# Substitutions at the interface of a minibinder with ClpS

The target was the ATP-dependent Clp protease adapter protein ClpS from Chloroflexota: MPLLKCYRERSLAQARELNPLVEGQSQETEQELRVLVTETPDRLRVLVHNDNVTPYDFVVMVLQSIFMLAAGEAQRVTLEAHTGGVALVAVLPEQEAKYRVGKAHALARDAGVPLTFSLESE

The starting design was a 64-residue minibinder: RFFRNSRGSRAFFRFFARIFLFFYSADGAEGRFAIRILADYFRELSGDQQRRFLRALRRILRDQ

The predicted pose of the binder on its target:
Amino acid sequence: MPLLKCYRERSLAQARELNPLVEGQSQETEQELRVLVTETPDRLRVLVHNDNVTPYDFVVMVLQSIFMLAAGEAQRVTLEAHTGGVALVAVLPEQEAKYRVGKAHALARDAGVPLTFSLESE
Amino acid sequence: RFFRNSRGSRAFFRFFARIFLFFYSADGAEGRFAIRILADYFRELSGDQQRRFLRALRRILRDQ
């Protein structure tokens, strides 16, 4: 069941006693706008940056576990960052990109390494 | 400078233990997916490396 459907059902229950015409127009327009936004989200390029502290295999594990790269892809991207200073990890919708980068940064700081990802426009 | 070669170092096993605990405490499908990836990595370690990982993990848990 989509979260938007659950939210709409609760909203309808709250506004039912006010004005059916206003309720219907407001909720339908909001639903249409939410659908349009979610169907065509902006995408961001996620980049990983080399450093001289973070273990190589830690980077490989983060790419697989947080960014869901296949093992070969994770190794190729890690090597590219290692040799070239920066590498493209993935191109993701903006909200997902920010979520996964934030999660990766939290993990890296918990582990005591300076591993850094950045975002840029596609 | 480049990412450090790590599989023989104590630092690697401490980092591996921390990433494992990070996902072990996570709920839902993403946590289970990540744990499966980390378990595959663990299985490819030598017996000595596996013991080093478990020792690192026990130290972190004891300090909490």

The site comprised a loop region at Asn50–Pro55, near His82, and a helical surface including Phe58, Met61 and Leu107. The binder approached it with an N-terminal loop and two helices. Below, residues numbered up to 41 are the binder's, and those from 48 upward the target's.

Binding was never measured; all structures and outcomes were computed. Each variant was compared with its parent, the best design up to that point.

## p.Arg7Lys, p.Phe15Val and p.Phe23Ile

Arg7 formed a salt bridge with Asp57. In the first helix, Phe15 lay against Pro55, Phe58, Ala111 and Val113, and Phe23 against Ser65, Ile66 and Leu107. Predicted affinity decreased relative to the parent. The variant could not be placed reliably, and no single substitution could be blamed.

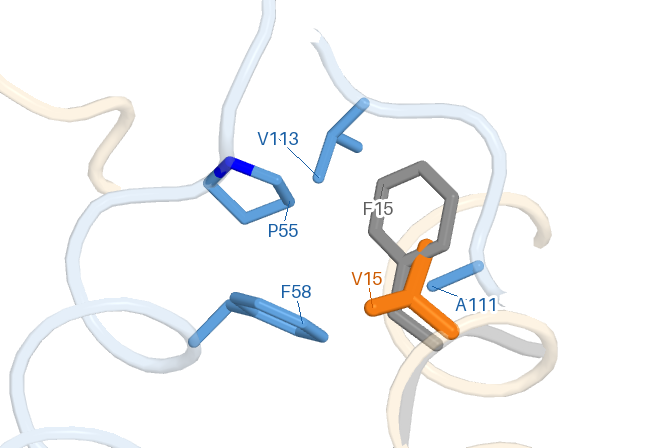
Substitution p.Phe15Val overlaid on the parent's pose, with the old side chain gray, the new one orange, and target Pro55, Phe58, Ala111 and Val113 blue. Here and below, any dashes link polar atoms that lie close in one sampled model; the text counts only contacts that most of the models share.

## p.Arg7Gln, p.Phe22Leu and p.Phe33Ile

Arg7 paired with Asp57, Phe22 rested on Lys103 and Leu107, and Phe33, in the second helix, touched Met68. Modelled affinity after these substitutions was reduced. The binding mode was uncertain; losing a charge and two aromatic rings may have contributed.

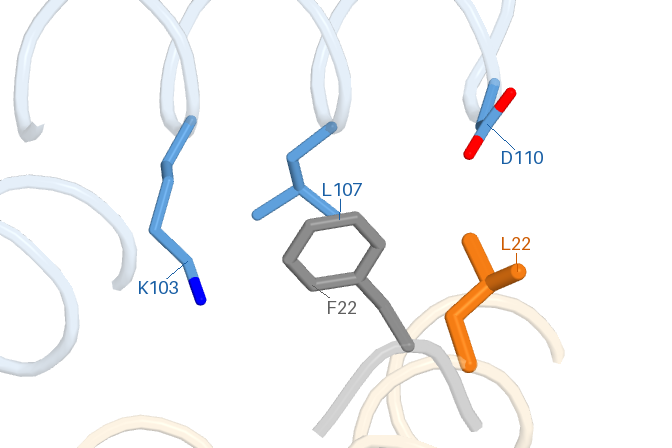
Substitution p.Phe22Leu beside Lys103, Leu107 and Asp110.

## p.Phe2Asn, p.Phe15Ala and p.Phe33His

Phe2 touched His82, Phe15 the patch around Phe58, and Phe33 Met68. Together, the substitutions seemed to enhance predicted affinity, and the variant became the parent. Asn2 and His33 kept the old contacts and added hydrogen bonds to Asn50 and the Gln64 backbone, respectively. Ala15 retained only Phe58, and Phe23 lost Leu107. The new polar bonds plausibly outweighed the lost packing.

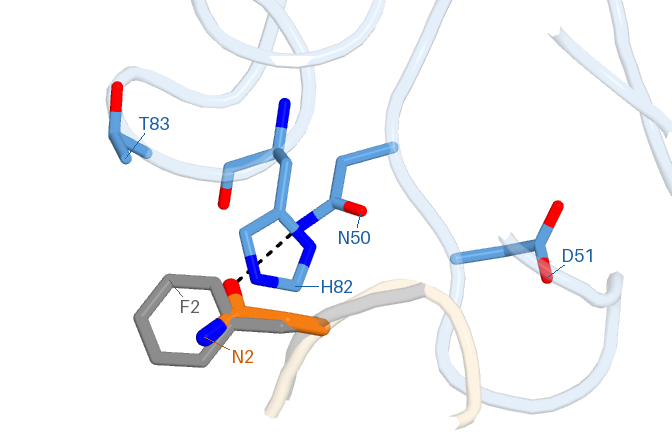
Substitution p.Phe2Asn beside Asn50, Asp51, His82 and Thr83.

## p.Phe12Val, p.Phe22Trp and p.Glu30Pro

Phe12 covered Pro55, Asp57 and Met61, and Phe22 covered Lys103, Ala106 and Leu107. Glu30 touched Met68, hydrogen-bonded to Tyr99 and formed salt bridges with Arg100 and Lys103. Computed affinity fell far below the parent's, and no dependable pose emerged. Proline could not have supplied those polar bonds and may have distorted the helix, while tryptophan may have been too bulky.

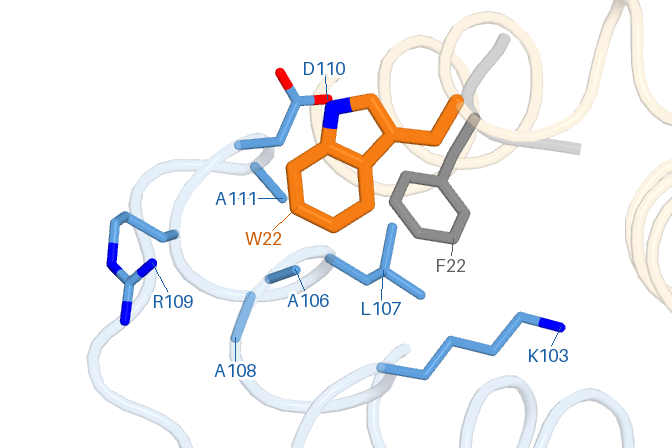
Substitution p.Phe22Trp overlaid on the parent's pose, near Lys103 and Ala106–Ala111.

## p.Phe16Met

Phe16, in the first helix, contacted Met61. Predicted affinity after its replacement was essentially unchanged, and the parent was kept. Met16 reached both Phe58 and Met61; Tyr41 gained a hydrogen bond to Asp57, while Phe12 lost Met61. A flexible hydrophobic chain apparently served as well as the ring.

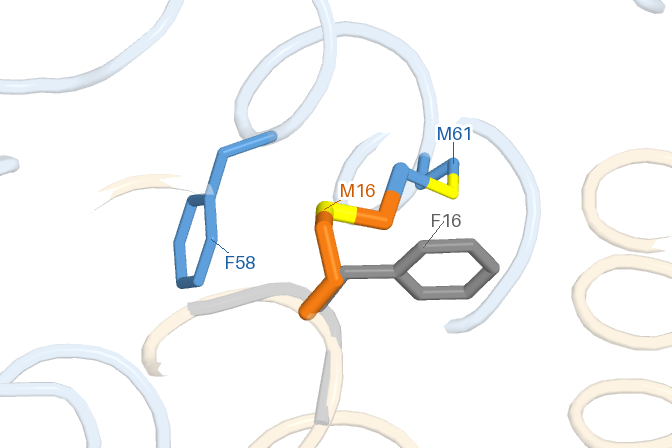
Substitution p.Phe16Met beside Phe58 and Met61.

## p.Asn2Leu, p.Arg18Phe and p.Leu38Met

Asn2 bonded to Asn50 and touched His82, Arg18 lay against Asp110 and Ala111, and Leu38 met Met61. These substitutions appeared to diminish predicted affinity sharply, leaving the pose unresolved. Two polar side chains with polar neighbours had become hydrophobic, a possible cause.

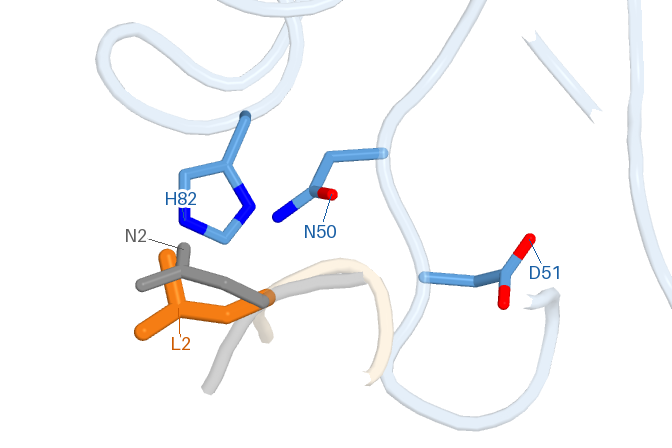
Substitution p.Asn2Leu beside Asn50, Asp51 and His82.

## p.Arg14Gln, p.Ile19Val and p.Phe22Tyr

Arg14 grazed Ala111, Ile19 contacted Phe58, Met61, Val62 and Leu107, and Phe22 lay over Lys103, Ala106 and Leu107. Expected affinity decreased greatly relative to the parent. No trustworthy pose was obtained, though the tyrosine hydroxyl may have suited its largely nonpolar surroundings poorly.

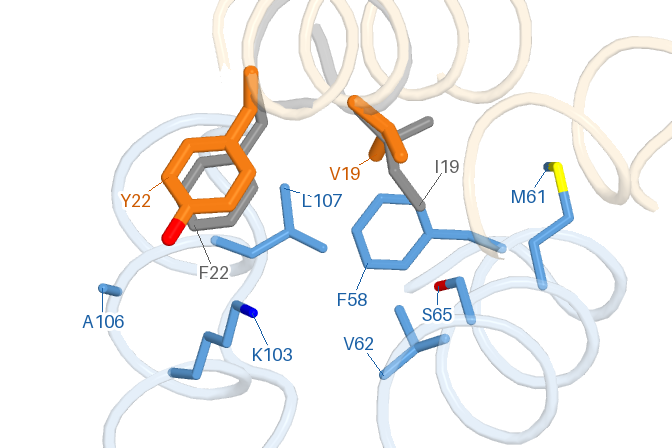
Substitutions p.Ile19Val and p.Phe22Tyr overlaid on the parent's pose, near Phe58, Met61, Lys103 and Leu107.

## p.Phe3Ser, p.Ala15Ser and p.Tyr41Phe

Phe3 occupied a pocket lined by residues including Asp51, Tyr56, Val59, Thr78, Ala81, His82 and Leu115. Ala15 touched Phe58, and Tyr41 touched Met61. Modelled affinity was greatly reduced, with no convincing placement. Serine probably left the pocket empty, although its effect was not isolated.

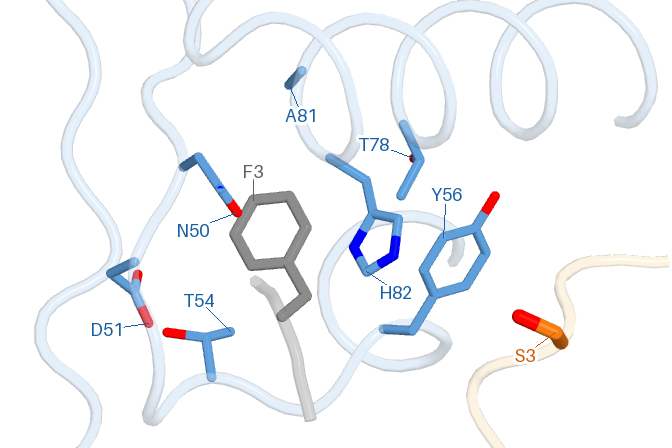
Substitution p.Phe3Ser overlaid on the parent's pose, among Asp51, Tyr56, Thr78 and His82.

## p.Arg1His, p.Arg7Gly and p.Phe12Met

Arg1 bonded to Asn50 through its backbone, Arg7 paired with Asp57, and Phe12 covered Pro55, Asp57 and Met61. The combination seemed to diminish predicted affinity. His1 preserved the backbone bond, but Gly7 made no lasting contact and Met12 only brushed Pro55 and Asp57. The missing salt bridge was a plausible cause.

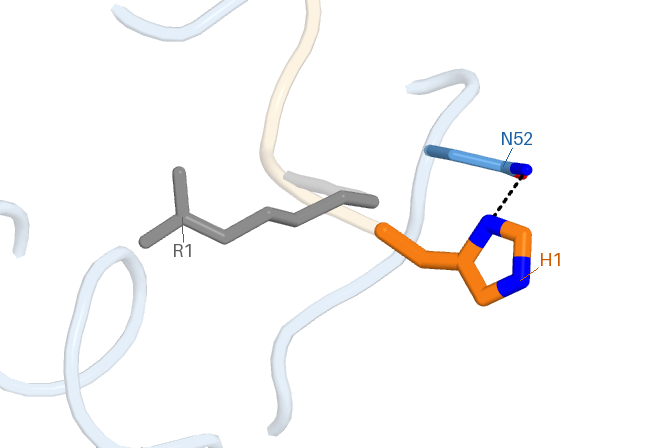
Substitution p.Arg1His beside Asn52.

## p.Phe3Trp, p.Arg4Pro and p.Leu38Ile

Phe3 sat in the pocket. Arg4 touched Asn52 and Val53 and made backbone bonds with Thr54 and Tyr56, while Leu38 contacted Met61. Computed affinity increased relative to the parent, and all three substitutions were carried forward.

Trp3 kept the pocket contacts, reached Val48 and added hydrogen bonds to Asn50 and Asp51. Pro4 lay against Val53 and Thr54, keeping only the backbone bond to Tyr56, and Ile38 had no persistent contact. The larger indole, with its NH donor, may have suited this partly polar pocket, and proline may have stiffened the loop.

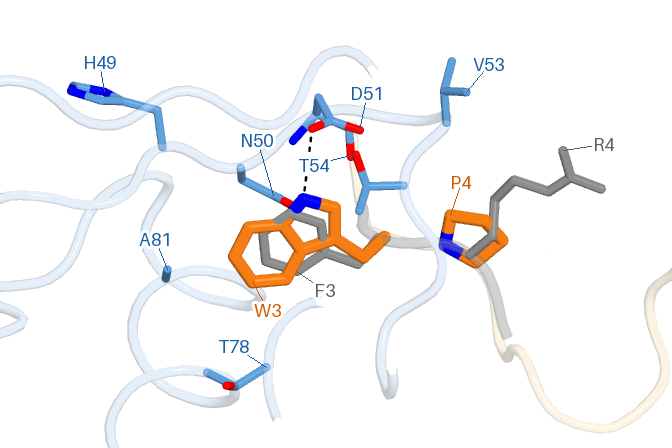
Substitutions p.Phe3Trp and p.Arg4Pro among His49–Asp51, Val53, Thr54, Thr78 and Ala81.

## p.Trp3Tyr, p.His33Leu and p.Ala34Asn

Trp3 filled the pocket, His33 bonded to the Gln64 backbone and touched Met68, and Ala34 faced Ser65. Predicted affinity after these substitutions was much lower, and the pose was uncertain. Tyrosine may have misplaced its polar group in the pocket, leucine lacked a side-chain donor, and asparagine may have crowded Ser65.

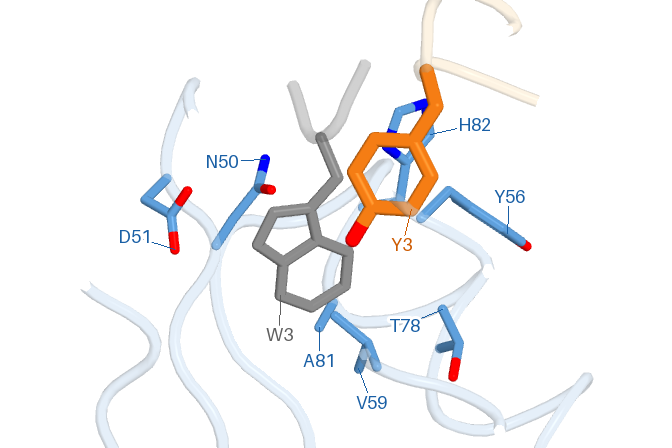
Substitution p.Trp3Tyr overlaid on the parent's pose, among Asn50, Asp51, Tyr56 and His82.

## p.Arg18Glu, p.Phe22Tyr and p.Tyr41Gly

Arg18 formed a salt bridge with Asp110 and touched Ala111, and Phe22 covered the Leu107 patch. Tyr41 bonded to Asp57 and touched Met61. The substitutions appeared to diminish modelled affinity severely, and no reliable complex resulted. Glutamate was probably repelled by Asp110, and glycine removed both packing and helical stability.

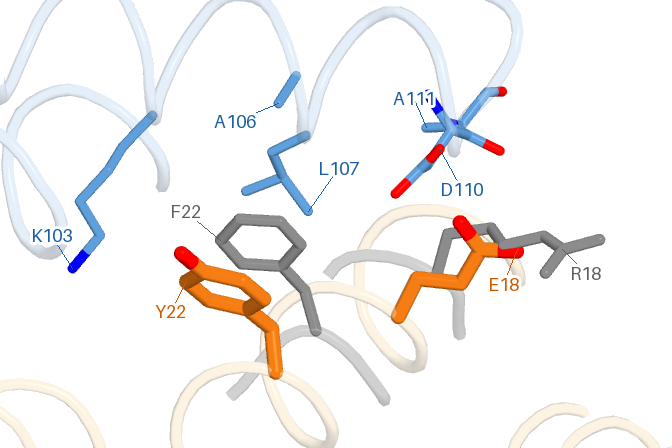
Substitutions p.Arg18Glu and p.Phe22Tyr near Lys103, Leu107, Asp110 and Ala111.

## p.Phe22His

Phe22 spanned Lys103, Ala106 and Leu107. With this substitution alone, predicted affinity dropped far below the parent's. His22 retained only Leu107. Arg18 gained a bond to the Asp110 backbone, but Asn2 lost its bond to Asn50, and Ile19 lost Phe58. The patch seemed to need phenylalanine's particular shape and nonpolar face, consistent with the declines in variants carrying leucine, tryptophan or tyrosine.

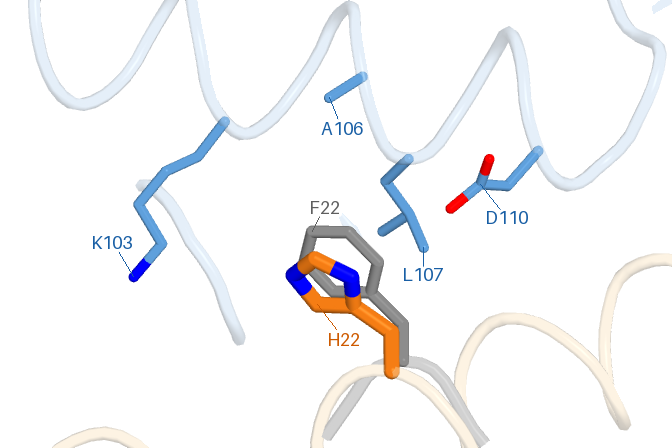
Substitution p.Phe22His beside Lys103, Ala106, Leu107 and Asp110.

## p.Ile19Ala

Ile19 contacted Phe58, Met61 and Leu107. Computed affinity after the substitution was improved, making this the new parent. Ala19 only skimmed those residues, but Phe16 gained Asp57 and Phe58, and Phe23 regained Leu107, although Phe12 lost Pro55. Removing a β-branched side chain, which valine had not done, perhaps let the helix settle closer.

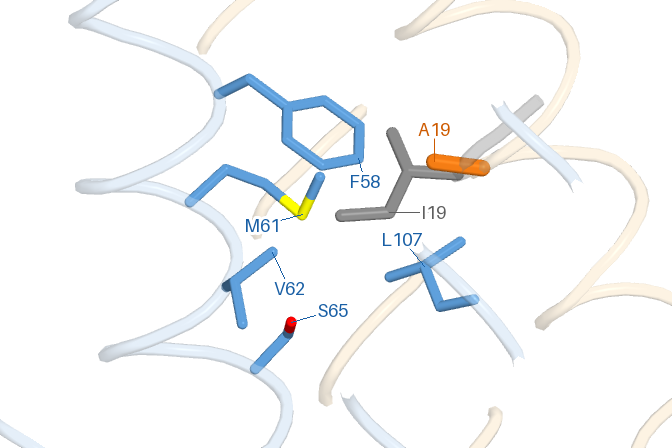
Substitution p.Ile19Ala among Phe58, Met61, Val62, Ser65 and Leu107.

## p.Phe12Ile, p.Glu30Val and p.Tyr41Lys

Phe12 now just grazed Pro55 and Asp57. Glu30 engaged Met68, Tyr99, Arg100 and Lys103, and Tyr41 lay against Asp57 and Met61. These substitutions seemed to lower predicted affinity. Ile12 contacted Pro55 and Lys41 paired with Asp57, but Val30 kept only Met68. One new salt bridge apparently could not replace the glutamate's polar network.

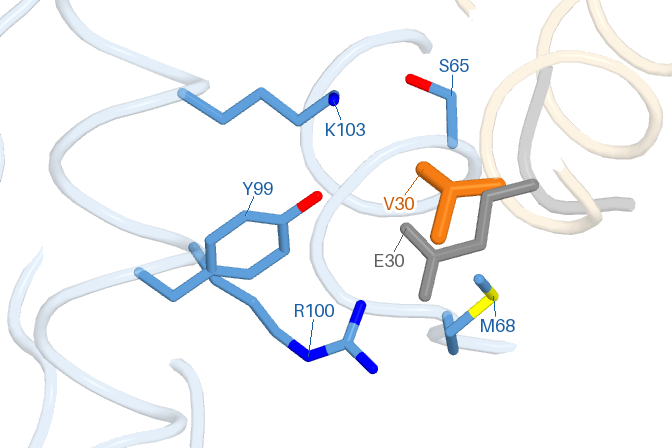
Substitution p.Glu30Val beside Ser65, Met68, Tyr99, Arg100 and Lys103.

## p.Ala34Ile, p.Ile38Phe and p.Tyr41Phe

In the parent, Ala34 touched Ser65, Ile38 touched Met61, and Tyr41 touched Asp57 and Met61. Expected affinity decreased steeply. Ile34 and Phe38 kept their partners, but Phe41 disengaged, Glu30 lost its bond to Tyr99, His33 lost Ser65, and Ile37 lost Met61. Added bulk may have displaced the second helix, outweighing new contacts at Phe12 and Ala19.

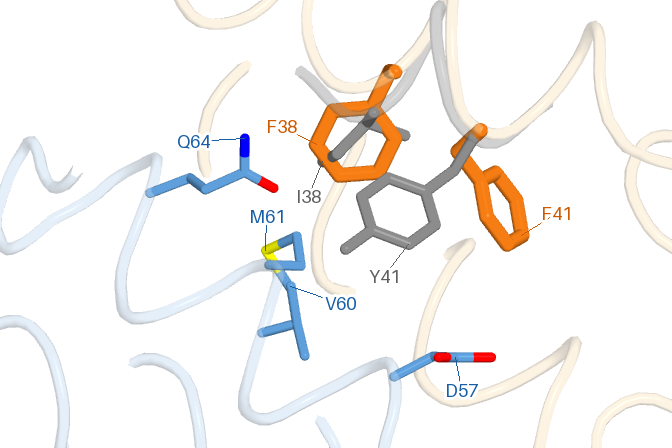
Substitutions p.Ile38Phe and p.Tyr41Phe beside Asp57, Val60, Met61 and Gln64.

## p.Asn2Arg, p.Trp3Phe and p.Phe12Thr

Asn2 lightly touched Asn50–Asn52 and His82, Trp3 filled the pocket, and Phe12 grazed Pro55 and Asp57. Modelled affinity was about the same afterwards, so the parent stayed. Phe3 gave up Val48, His49 and the side-chain hydrogen bonds, while Arg2 settled against His82 and Thr12 against Pro55. Gains and losses may have cancelled.

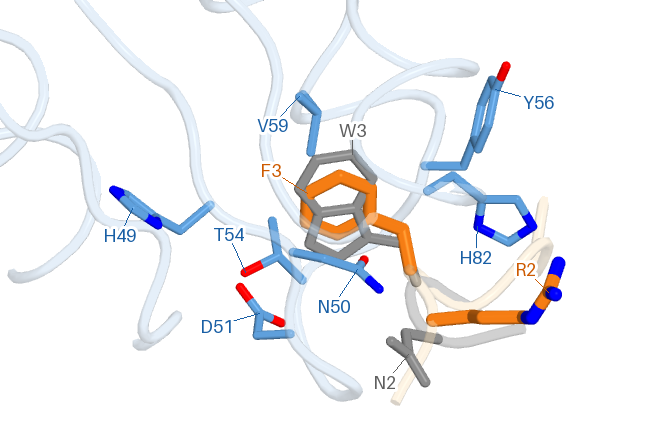
Substitutions p.Asn2Arg and p.Trp3Phe among His49–Asp51, Tyr56 and His82.

## p.Asn5Thr, p.Phe12Thr and p.Ile37Val

Asn5 brushed Tyr56, Phe12 grazed Pro55 and Asp57, and Ile37 contacted Met61 and Gln64. The combination seemed to enhance predicted affinity and was carried forward. Thr5 rested on Tyr56, Thr12 rested on Pro55, and Val37 added Ser65. Arg18 also bonded to the Asp110 backbone, though Tyr41 lost Met61. Compact side chains perhaps allowed a closer fit.

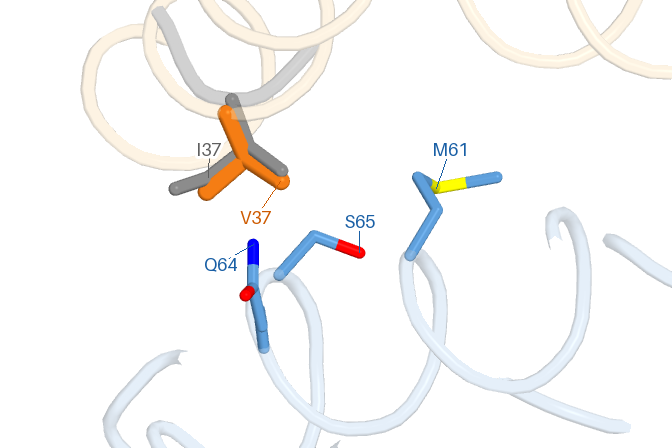
Substitution p.Ile37Val beside Met61, Gln64 and Ser65.

## p.Arg1Pro

Arg1 bonded to Asn50 through its backbone. Computed affinity with proline roughly matched that of the parent, which was retained. Pro1 kept the bond and touched Asn50 and Asp51. As with histidine, the backbone interaction seemed indifferent to the side chain.

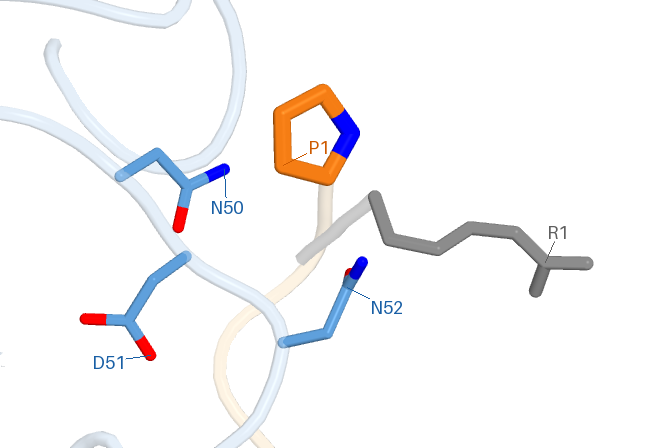
Substitution p.Arg1Pro beside Asn50, Asp51 and Asn52.

## The final design and the preferences of ClpS

The best design carried p.Phe2Asn, p.Phe3Trp, p.Arg4Pro, p.Asn5Thr, p.Phe12Thr, p.Phe15Ala, p.Ile19Ala, p.Phe33His, p.Ile37Val and p.Leu38Ile. Its interface was modelled with confidence, and its predicted affinity far exceeded that of the starting design.

Its sequence was: RNWPTSRGSRATFRAFARAFLFFYSADGAEGRHAIRVIADYFRELSGDQQRRFLRALRRILRDQ

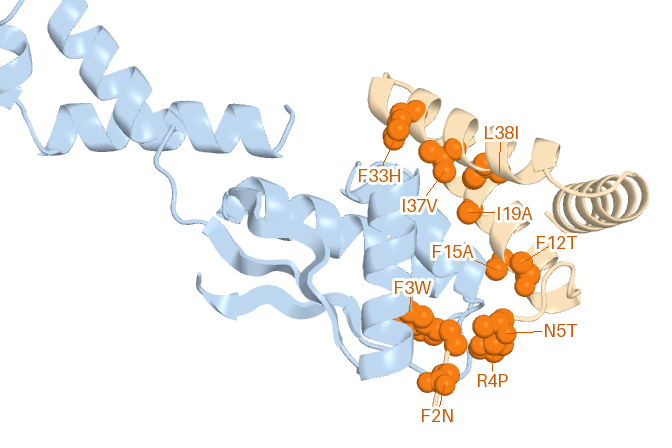
The final complex, with the target pale blue, the binder pale orange, and side chains differing from the start as orange spheres.

The predictions favored tryptophan or phenylalanine at binder position 3, filling the pocket beside His82 while the surrounding backbone bonded to Asn50, Asp51 and Tyr56. They also favored Phe22 against Lys103, Ala106 and Leu107, and alanine at position 19, the two preferences established by single substitutions. Position 16 accepted either phenylalanine or methionine, and position 1 tolerated proline.

Combined substitutions suggested keeping complementary charges: Arg7 at Asp57, Arg18 at Asp110, and Glu30 at Arg100 and Lys103. Hydrogen-bonding side chains were favored at positions 2, 33 and 41, and compact ones at 5, 12, 15, 34 and 37. On the same computed evidence, a binder should avoid serine or tyrosine in the pocket, replacement of Phe22, loss or reversal of those charges, and added bulk where the second helix meets Met61 and Ser65.